User: What surface does this nanobody cover on its target, the bacteriocin immunity protein from Latilactobacillus?

Target: MTNQEIAKENIHTLYNSLMAHPDKSNALLDITDVLSQVYLTLETAKNPEVLVNRLANYIYSVGFGKIHLNKSEEQLLIDLGAYGQRAGWNGVYRGDCTSKAEFFNYSDARKYARV

Starting binder: QVQLVESGGGLVQAGGSLRLSCAASGRIDSSYVMGWYRQAPGKQRELVAAILEEDFLTYGDFVKGRFTISRGNAKNTVYLQMNSLSVEDTAVYYCAAINRRRVGGSIRSEDAWSYWGQGTQVTVSS

Folding the sequences together gives this model.
């Protein structure tokens, strides 16, 4: 499996694990919106490692103190962060965006965060 | 050229169930994301469900576990099983499709989809 295929599988697994949580907080639903969007666009992204880096940073910033990740979910997020950092030395812009809207086009109602 | 045809709509009592079907013609295969939208009178179209992969499903928040999207073995048909229907589910239900490689925006925006069906009316009576 390629590193990108592994990242897609990790996004898929994390999404399904979060959707199995009994309590669907607004922060969790914002995170799952972004997970599904990145999953769909990763194969056509110009810079897939940058996109996954932004995804990991978004989840950390929105999820901290608001959602509880179990150990397998934490490992998935760590692995996504590691994938996203692979291009850090190779010219990837290190300033990242953590706004939900940055993952969606202007006409998508999901660009508006619930929180 | 792709055409989508919905069926299975109708009148049902509250608490009841319906199964919607969408048959696609043309070159629809597993490379297409398919989904269901609905539009109630005076409201905007909203995502009901989409199937990204065989076991990668997303639902609108209002579904709350009552509906299930699935895809036929030939991959050119998508279904929506609707259970525990209430009056608030009354709407026209639309099937939609886009080739996965052409997804440039969000699947929750109606502007993102390449093909739409004509819609099928679902009416839930109390």
């Amino acid at each position: 499996m390629t590193n990108q295929e592994i990242a897609k599988e990790n996004i898929h697994t994390l999404y399904n694990s979060l959707m199995a949580h009994p309590d669907k907080s607004n922060a969790l639903l914002d995170i799952t919106d972004v997970l599904s969007q990145v999953y769909l666009t990763l194969e056509t992204a110009k810079n897939p490692e940058v996109l996954v880096n932004r995804l990991a940073n978004y989840i950390y910033s929105v999820g901290f103190g608001k959602i509880h990740l179990n150990k397998s979910e934490e490992q998935l997020l760590i692995d996504l962060g590691a994938y996203g950092q692979r291009a850090g030395w190779n010219g990837v812009y290190r300033g990242d965006c953590t706004s939900k809207a940055e993952f969606f086009n202007y006409s998508d109602a999901r660009k508006y965060a619930r929180v | 050229q792709v055409q989508l045809v919905e069926s299975g709509g109708g009148l049902v009592q509250a608490g009841g169930s319906l199964r919607l079907s969408c048959a696609a013609s043309g070159r629809i295969d597993s490379s297409y994301v398919m989904g269901w939208y609905r539009q109630a009178p005076g409201k905007q179209r909203e995502l009901v469900a989409a199937i990204l992969e065989e076991d990668f499903l997303t639902y609108g928040d209002f579904v709350k576990g009552r509906f299930t999207i699935s895809r036929g073995n030939a991959k050119n048909t998508v279904y929506l099983q609707m259970n525990s229907l209430s009056v608030e589910d009354t709407a026209v239900y639309y099937c939609a499709a886009i080739n996965r490689r052409r997804v440039g925006g969000s699947i929750r925006s109606e502007d993102a989809w390449s093909y739409w069906g004509q819609g099928t009316q679902v009416t839930v009576s109390s």

Reply: It covers a mostly helical face. The binder's CDR2 loop lies against target His12, Tyr15, Ser36 and Tyr39, while CDR3 reaches target Asp33, Phe104 and Arg110. Both loops meet target Leu40. Numbering is sequential along each chain, not by an antibody scheme. All structures and binding effects here are computed from models, not measured.

User: What does aspartate in place of Ser106 do?

Reply: This CDR3 serine rests against target Phe104 and Asp108 and hydrogen-bonds to Arg110. Computed binding goes down sharply. The variant has no reliable pose, but repulsion from target Asp108 is a plausible cause.

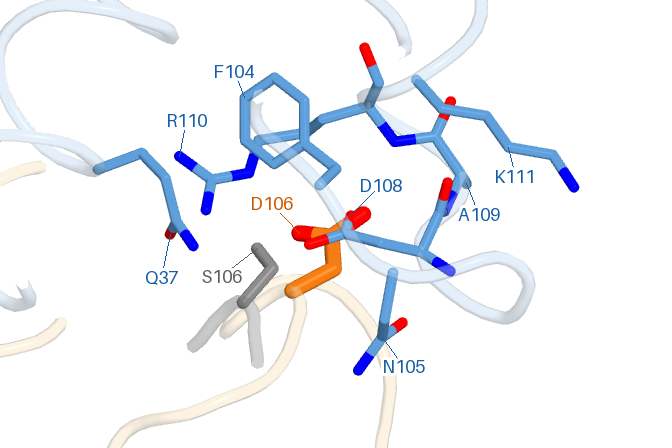
Aspartate (orange) in place of binder Ser106 (gray), overlaid on the parent's pose, with target residues including Phe104, Asp108 and Arg110 in blue. In every panel, a dashed line is a polar contact in that particular model; a bond that most other predictions lack is treated as absent in the text.

User: And glutamine in place of Arg108?

Reply: In CDR3, Arg108 forms a salt bridge with target Asp33 and lies against Arg110 despite their like charges. The mutation is predicted to be deleterious. Its pose is uncertain, though glutamine lacks the charge for that bridge.

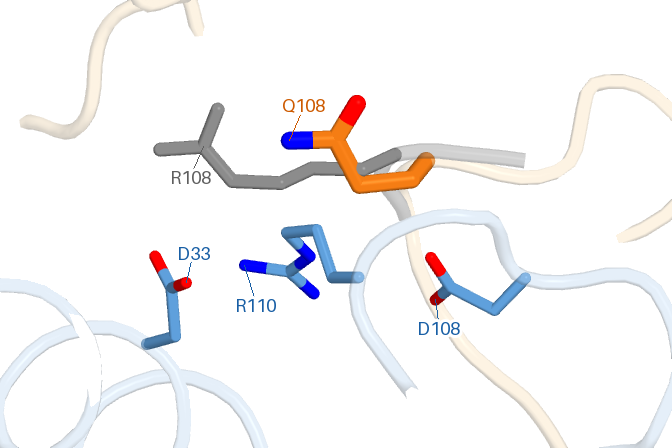
Glutamine in place of binder Arg108, with target Asp33, Asp108 and Arg110.

User: What about threonine in place of Asp55?

Reply: This CDR2 aspartate hydrogen-bonds to target His12 and also has backbone hydrogen bonds with His12 and Asn16. Threonine is expected to hurt greatly. No dependable pose emerges; losing the charge or adding a branch may disturb this bonding.

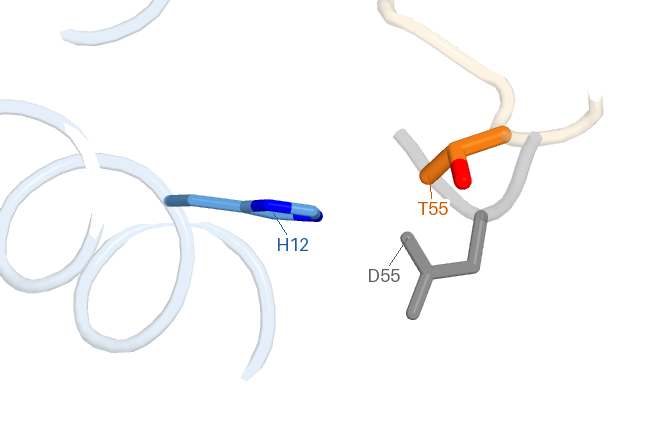
Threonine in place of binder Asp55, overlaid on the parent's pose beside target His12.

User: Lysine in place of Arg100?

Reply: Arg100, in CDR3, has no consistent target contact. Computed binding goes up substantially, and this variant becomes the parent. Lysine keeps the positive charge and only grazes target Leu40, so the contacts do not explain the gain.

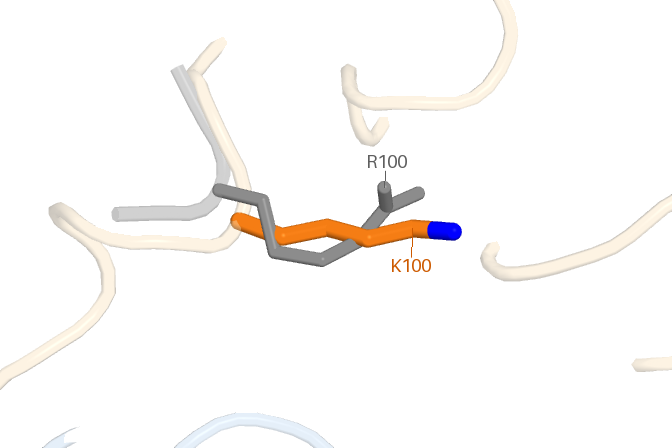
Lysine in place of binder Arg100, with no target residue near enough to show.

User: How does threonine in place of Gly104 fare?

Reply: This CDR3 glycine makes no lasting contact with the target. The mutation is predicted to be neutral and is not kept. Threonine brushes target Thr41, apparently too lightly to matter.

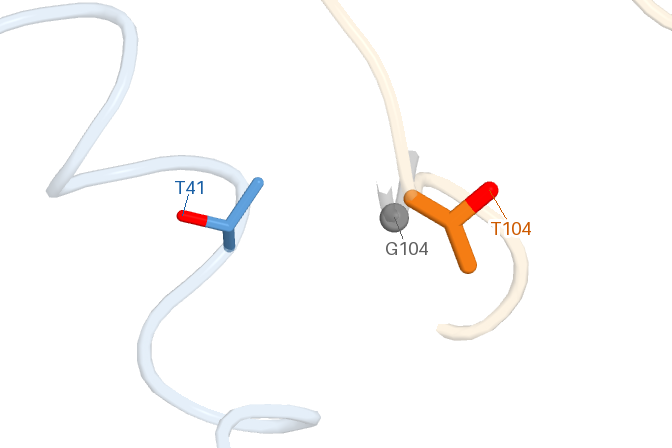
Threonine in place of binder Gly104, with target Thr41.

User: And histidine in place of Asp55?

Reply: In this parent, the aspartate hydrogen-bonds to target His12 and has a backbone hydrogen bond with Asn16. Histidine is computed to be strongly unfavorable. The variant cannot be placed confidently, but as with threonine, the loss of a compact, acidic side chain may be responsible.

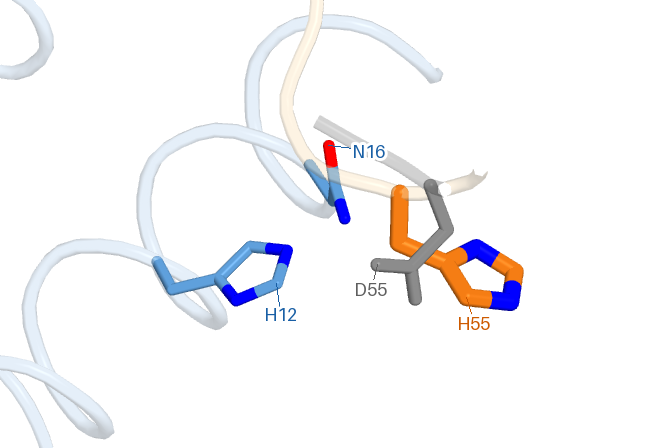
Histidine in place of binder Asp55, overlaid on the parent's pose with target His12 and Asn16.

User: What happens with valine in place of Thr58?

Reply: Thr58, in CDR2, hydrogen-bonds to target Tyr15. The mutation is predicted to be beneficial and joins Lys100 in the parent. Valine gives up that bond and lightly touches target Tyr15 and Ser36. It has threonine's shape with a methyl for the hydroxyl, so a nonpolar group may suit this spot better.

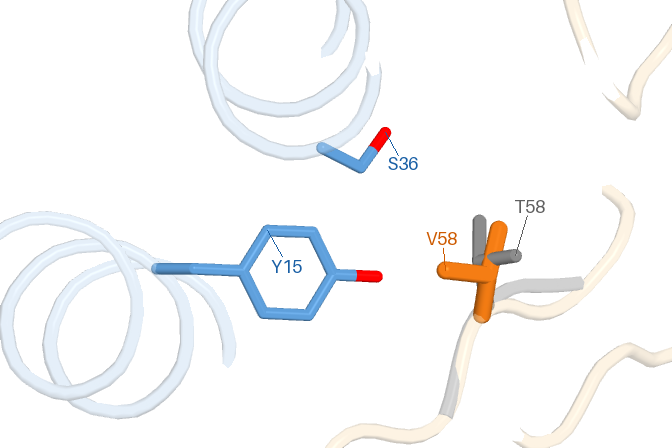
Valine in place of binder Thr58, with target Tyr15 and Ser36.

User: What does threonine in place of Gly104 do in this parent?

Reply: The glycine now just reaches target Asn105. Computed binding is essentially unchanged, so glycine stays. Threonine gains a backbone hydrogen bond with Asn105, which seems to bring no net benefit.

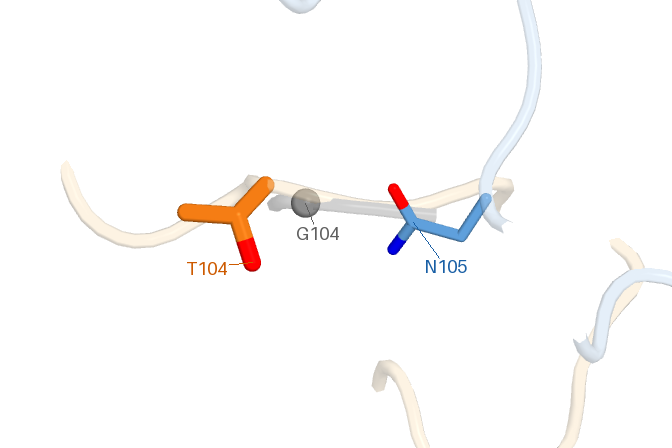
Threonine in place of binder Gly104, with target Asn105.

User: Lysine in place of Arg108?

Reply: Here the arginine pairs with target Asp33, rests on Arg110 and sits near the like-charged Arg114. Lysine is predicted to destabilize the complex greatly. It retains all these contacts, so they do not account for the loss. Together with the glutamine variant, this suggests that arginine's reach or flat guanidinium group matters beyond its charge.

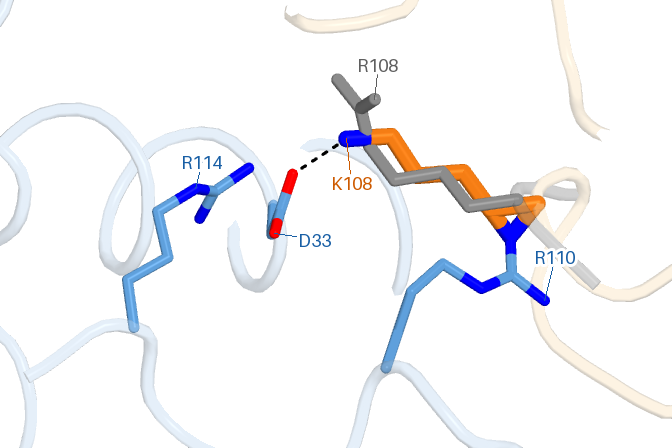
Lysine in place of binder Arg108, with target Asp33, Arg110 and Arg114.

User: How about threonine in place of Phe56?

Reply: This CDR2 ring nestles among target His12, Tyr15, Ser36 and Tyr39. Computed binding goes down steeply. There is no trustworthy pose, but a small polar side chain probably cannot fill that largely aromatic site.

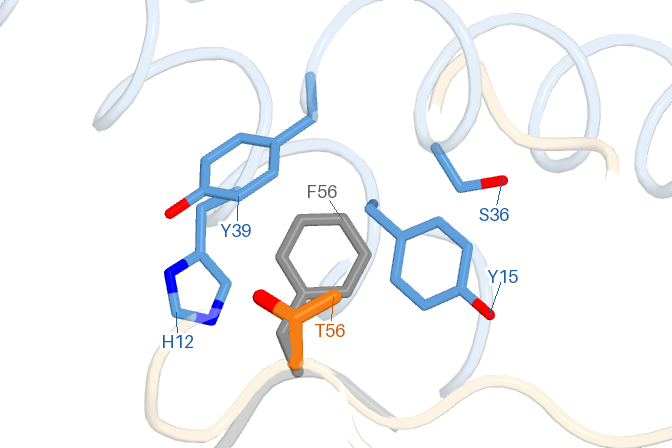
Threonine in place of binder Phe56, overlaid on the parent's pose with target His12, Tyr15, Ser36 and Tyr39.

User: And tyrosine in place of Arg101?

Reply: Arg101, in CDR3, skims target Glu43 and Thr44. The mutation is computed to be highly unfavorable. Tyrosine packs against Glu43 and hydrogen-bonds to it, but perhaps a positive charge near that acid is worth more than the closer contact.

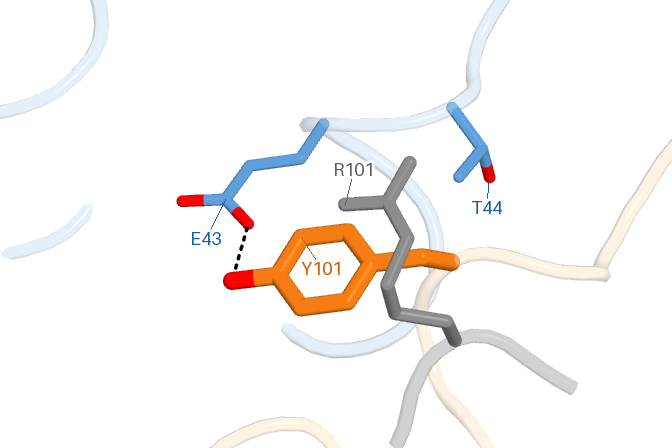
Tyrosine in place of binder Arg101, with target Glu43 and Thr44.

User: What about tyrosine in place of Asp55?

Reply: In the current parent, Asp55 has backbone hydrogen bonds with target His12 and Asn16. Tyrosine is predicted to be strongly deleterious. The His12 bond survives, but the Asn16 bond goes, as does the backbone bond between binder Leu57 and target Tyr15. Binder Glu53 gains a salt bridge with target Lys8. The loop seems to shift, and the results at position 55 together suggest that aspartate helps seat it.

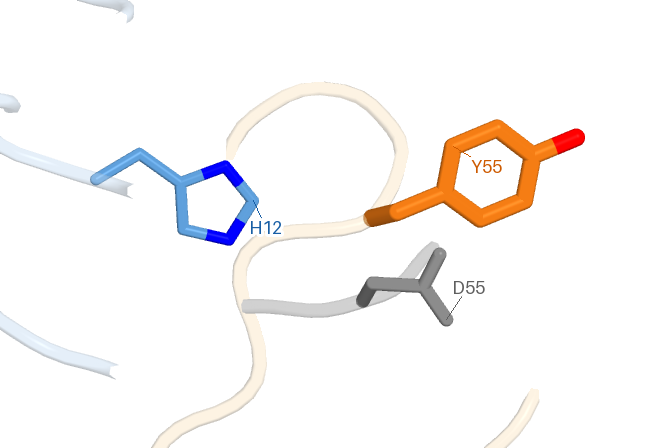
Tyrosine in place of binder Asp55, with target His12.

User: Phenylalanine in place of Ile107?

Reply: This CDR3 isoleucine sits against target Leu40. The mutation is expected to hurt. The ring touches target Ser36 as well as Leu40, but binder Ser106 loses its contact with target Phe104, and binder Arg108 is no longer near target Arg114. The extra bulk may displace its neighbors.

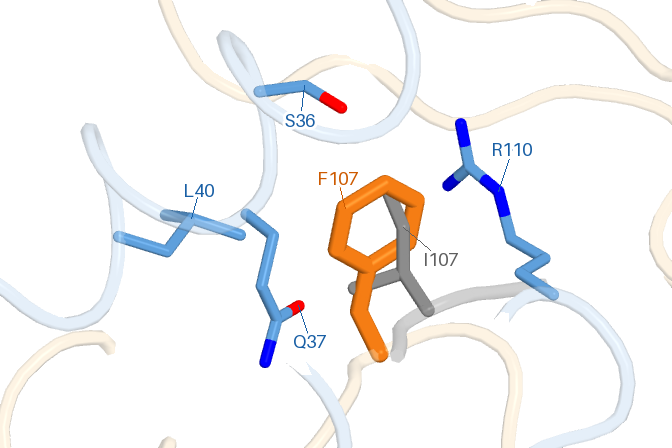
Phenylalanine in place of binder Ile107, with target Ser36, Gln37, Leu40 and Arg110.

User: How does methionine in place of Leu52 compare?

Reply: Leu52 meets target Leu40 from the CDR2 side. Computed binding goes down by a wide margin. Methionine contacts both Leu40 and Tyr39 of the target, while binder Arg108 again ends up away from target Arg114. These changes offer no clear cause, though branched leucine may fit more snugly than flexible methionine.

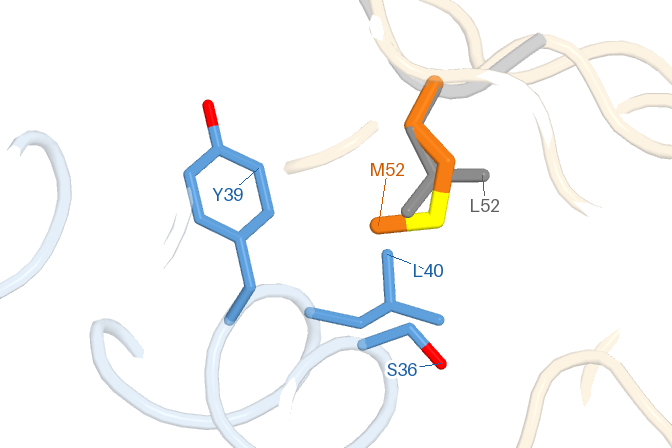
Methionine in place of binder Leu52, with target Ser36, Tyr39 and Leu40.

User: And proline in place of Leu57?

Reply: Leu57, in CDR2, makes a backbone hydrogen bond with target Tyr15. Proline is predicted to destabilize the complex severely. Only a faint contact with Tyr15 remains, although binder Gly105 gains a backbone hydrogen bond with target Gln37. Proline lacks an amide hydrogen and restricts the backbone, either of which could cost the Tyr15 bond.

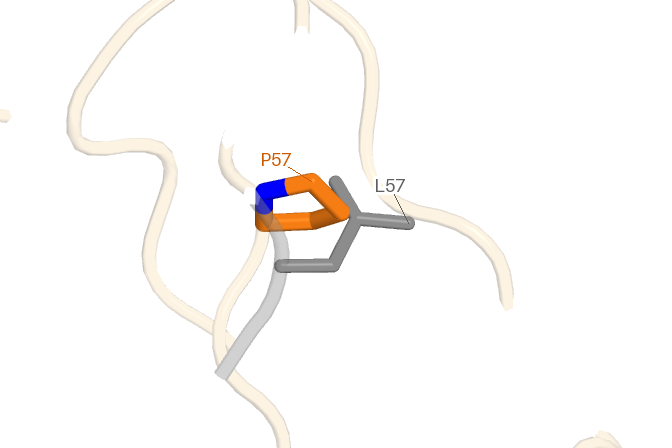
Proline in place of binder Leu57, with no target residue close enough to draw.

User: What does tyrosine in place of Ser106 do?

Reply: In this parent, the serine leans on target Phe104. The mutation is predicted to be neutral and is not carried forward. Tyrosine keeps that contact and adds packing and a hydrogen bond with target Asp33. Since a large ring is tolerated, aspartate's earlier penalty more likely reflects charge than size, though the parents differ.

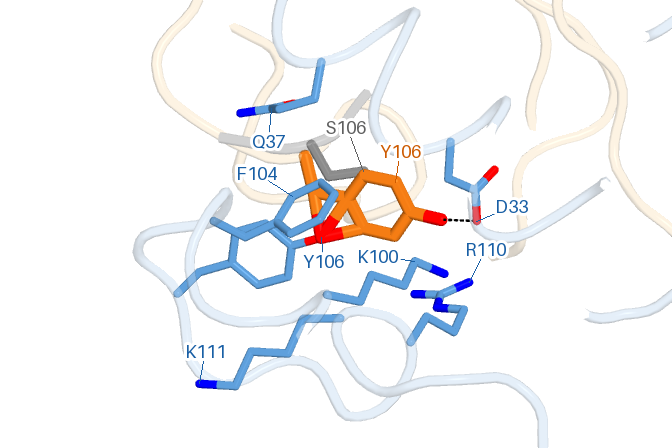
Tyrosine in place of binder Ser106, with target residues including Asp33, Phe104 and Arg110.

User: Which design comes out best, and what does this target want from a binder?

Reply: The best has lysine in place of Arg100 and valine in place of Thr58. Its computed binding is far above that of the starting design, and its interface is modelled with confidence.

Final binder: QVQLVESGGGLVQAGGSLRLSCAASGRIDSSYVMGWYRQAPGKQRELVAAILEEDFLVYGDFVKGRFTISRGNAKNTVYLQMNSLSVEDTAVYYCAAINKRRVGGSIRSEDAWSYWGQGTQVTVSS

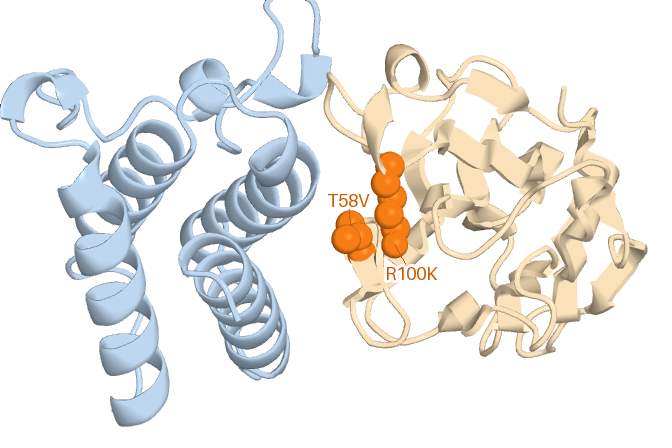
The whole final complex, with the target pale blue, the binder pale orange, and binder Lys100 and Val58 as orange spheres.

In the binder's CDR2, the predictions favor aspartate at 55 beside target His12 and Asn16, an aromatic ring at 56 against target Tyr15 and Tyr39, and a backbone at 57 that can hydrogen-bond. Around target Leu40, they favor the branched aliphatic side chains of binder Leu52 and Ile107 over methionine and phenylalanine, respectively. Opposite target Asp33, they favor arginine at 108, where even lysine falls well short.

Among the binder's lighter contacts, valine is preferred at 58, arginine at 101 and, for reasons that remain unclear, lysine at 100. Threonine at 104 and tyrosine at 106 are tolerated. Binder Glu53, Asp61 and Val103 contact target Tyr39, Arg114 and Leu40, respectively, but no variant tests them.

The predictions disfavor an acid at binder position 106, proline at 57 and a small polar residue at 56. They also give no reason to enlarge a side chain merely to add contacts, since the added contacts at 52, 101, 104, 106 and 107 bring no gain in computed binding.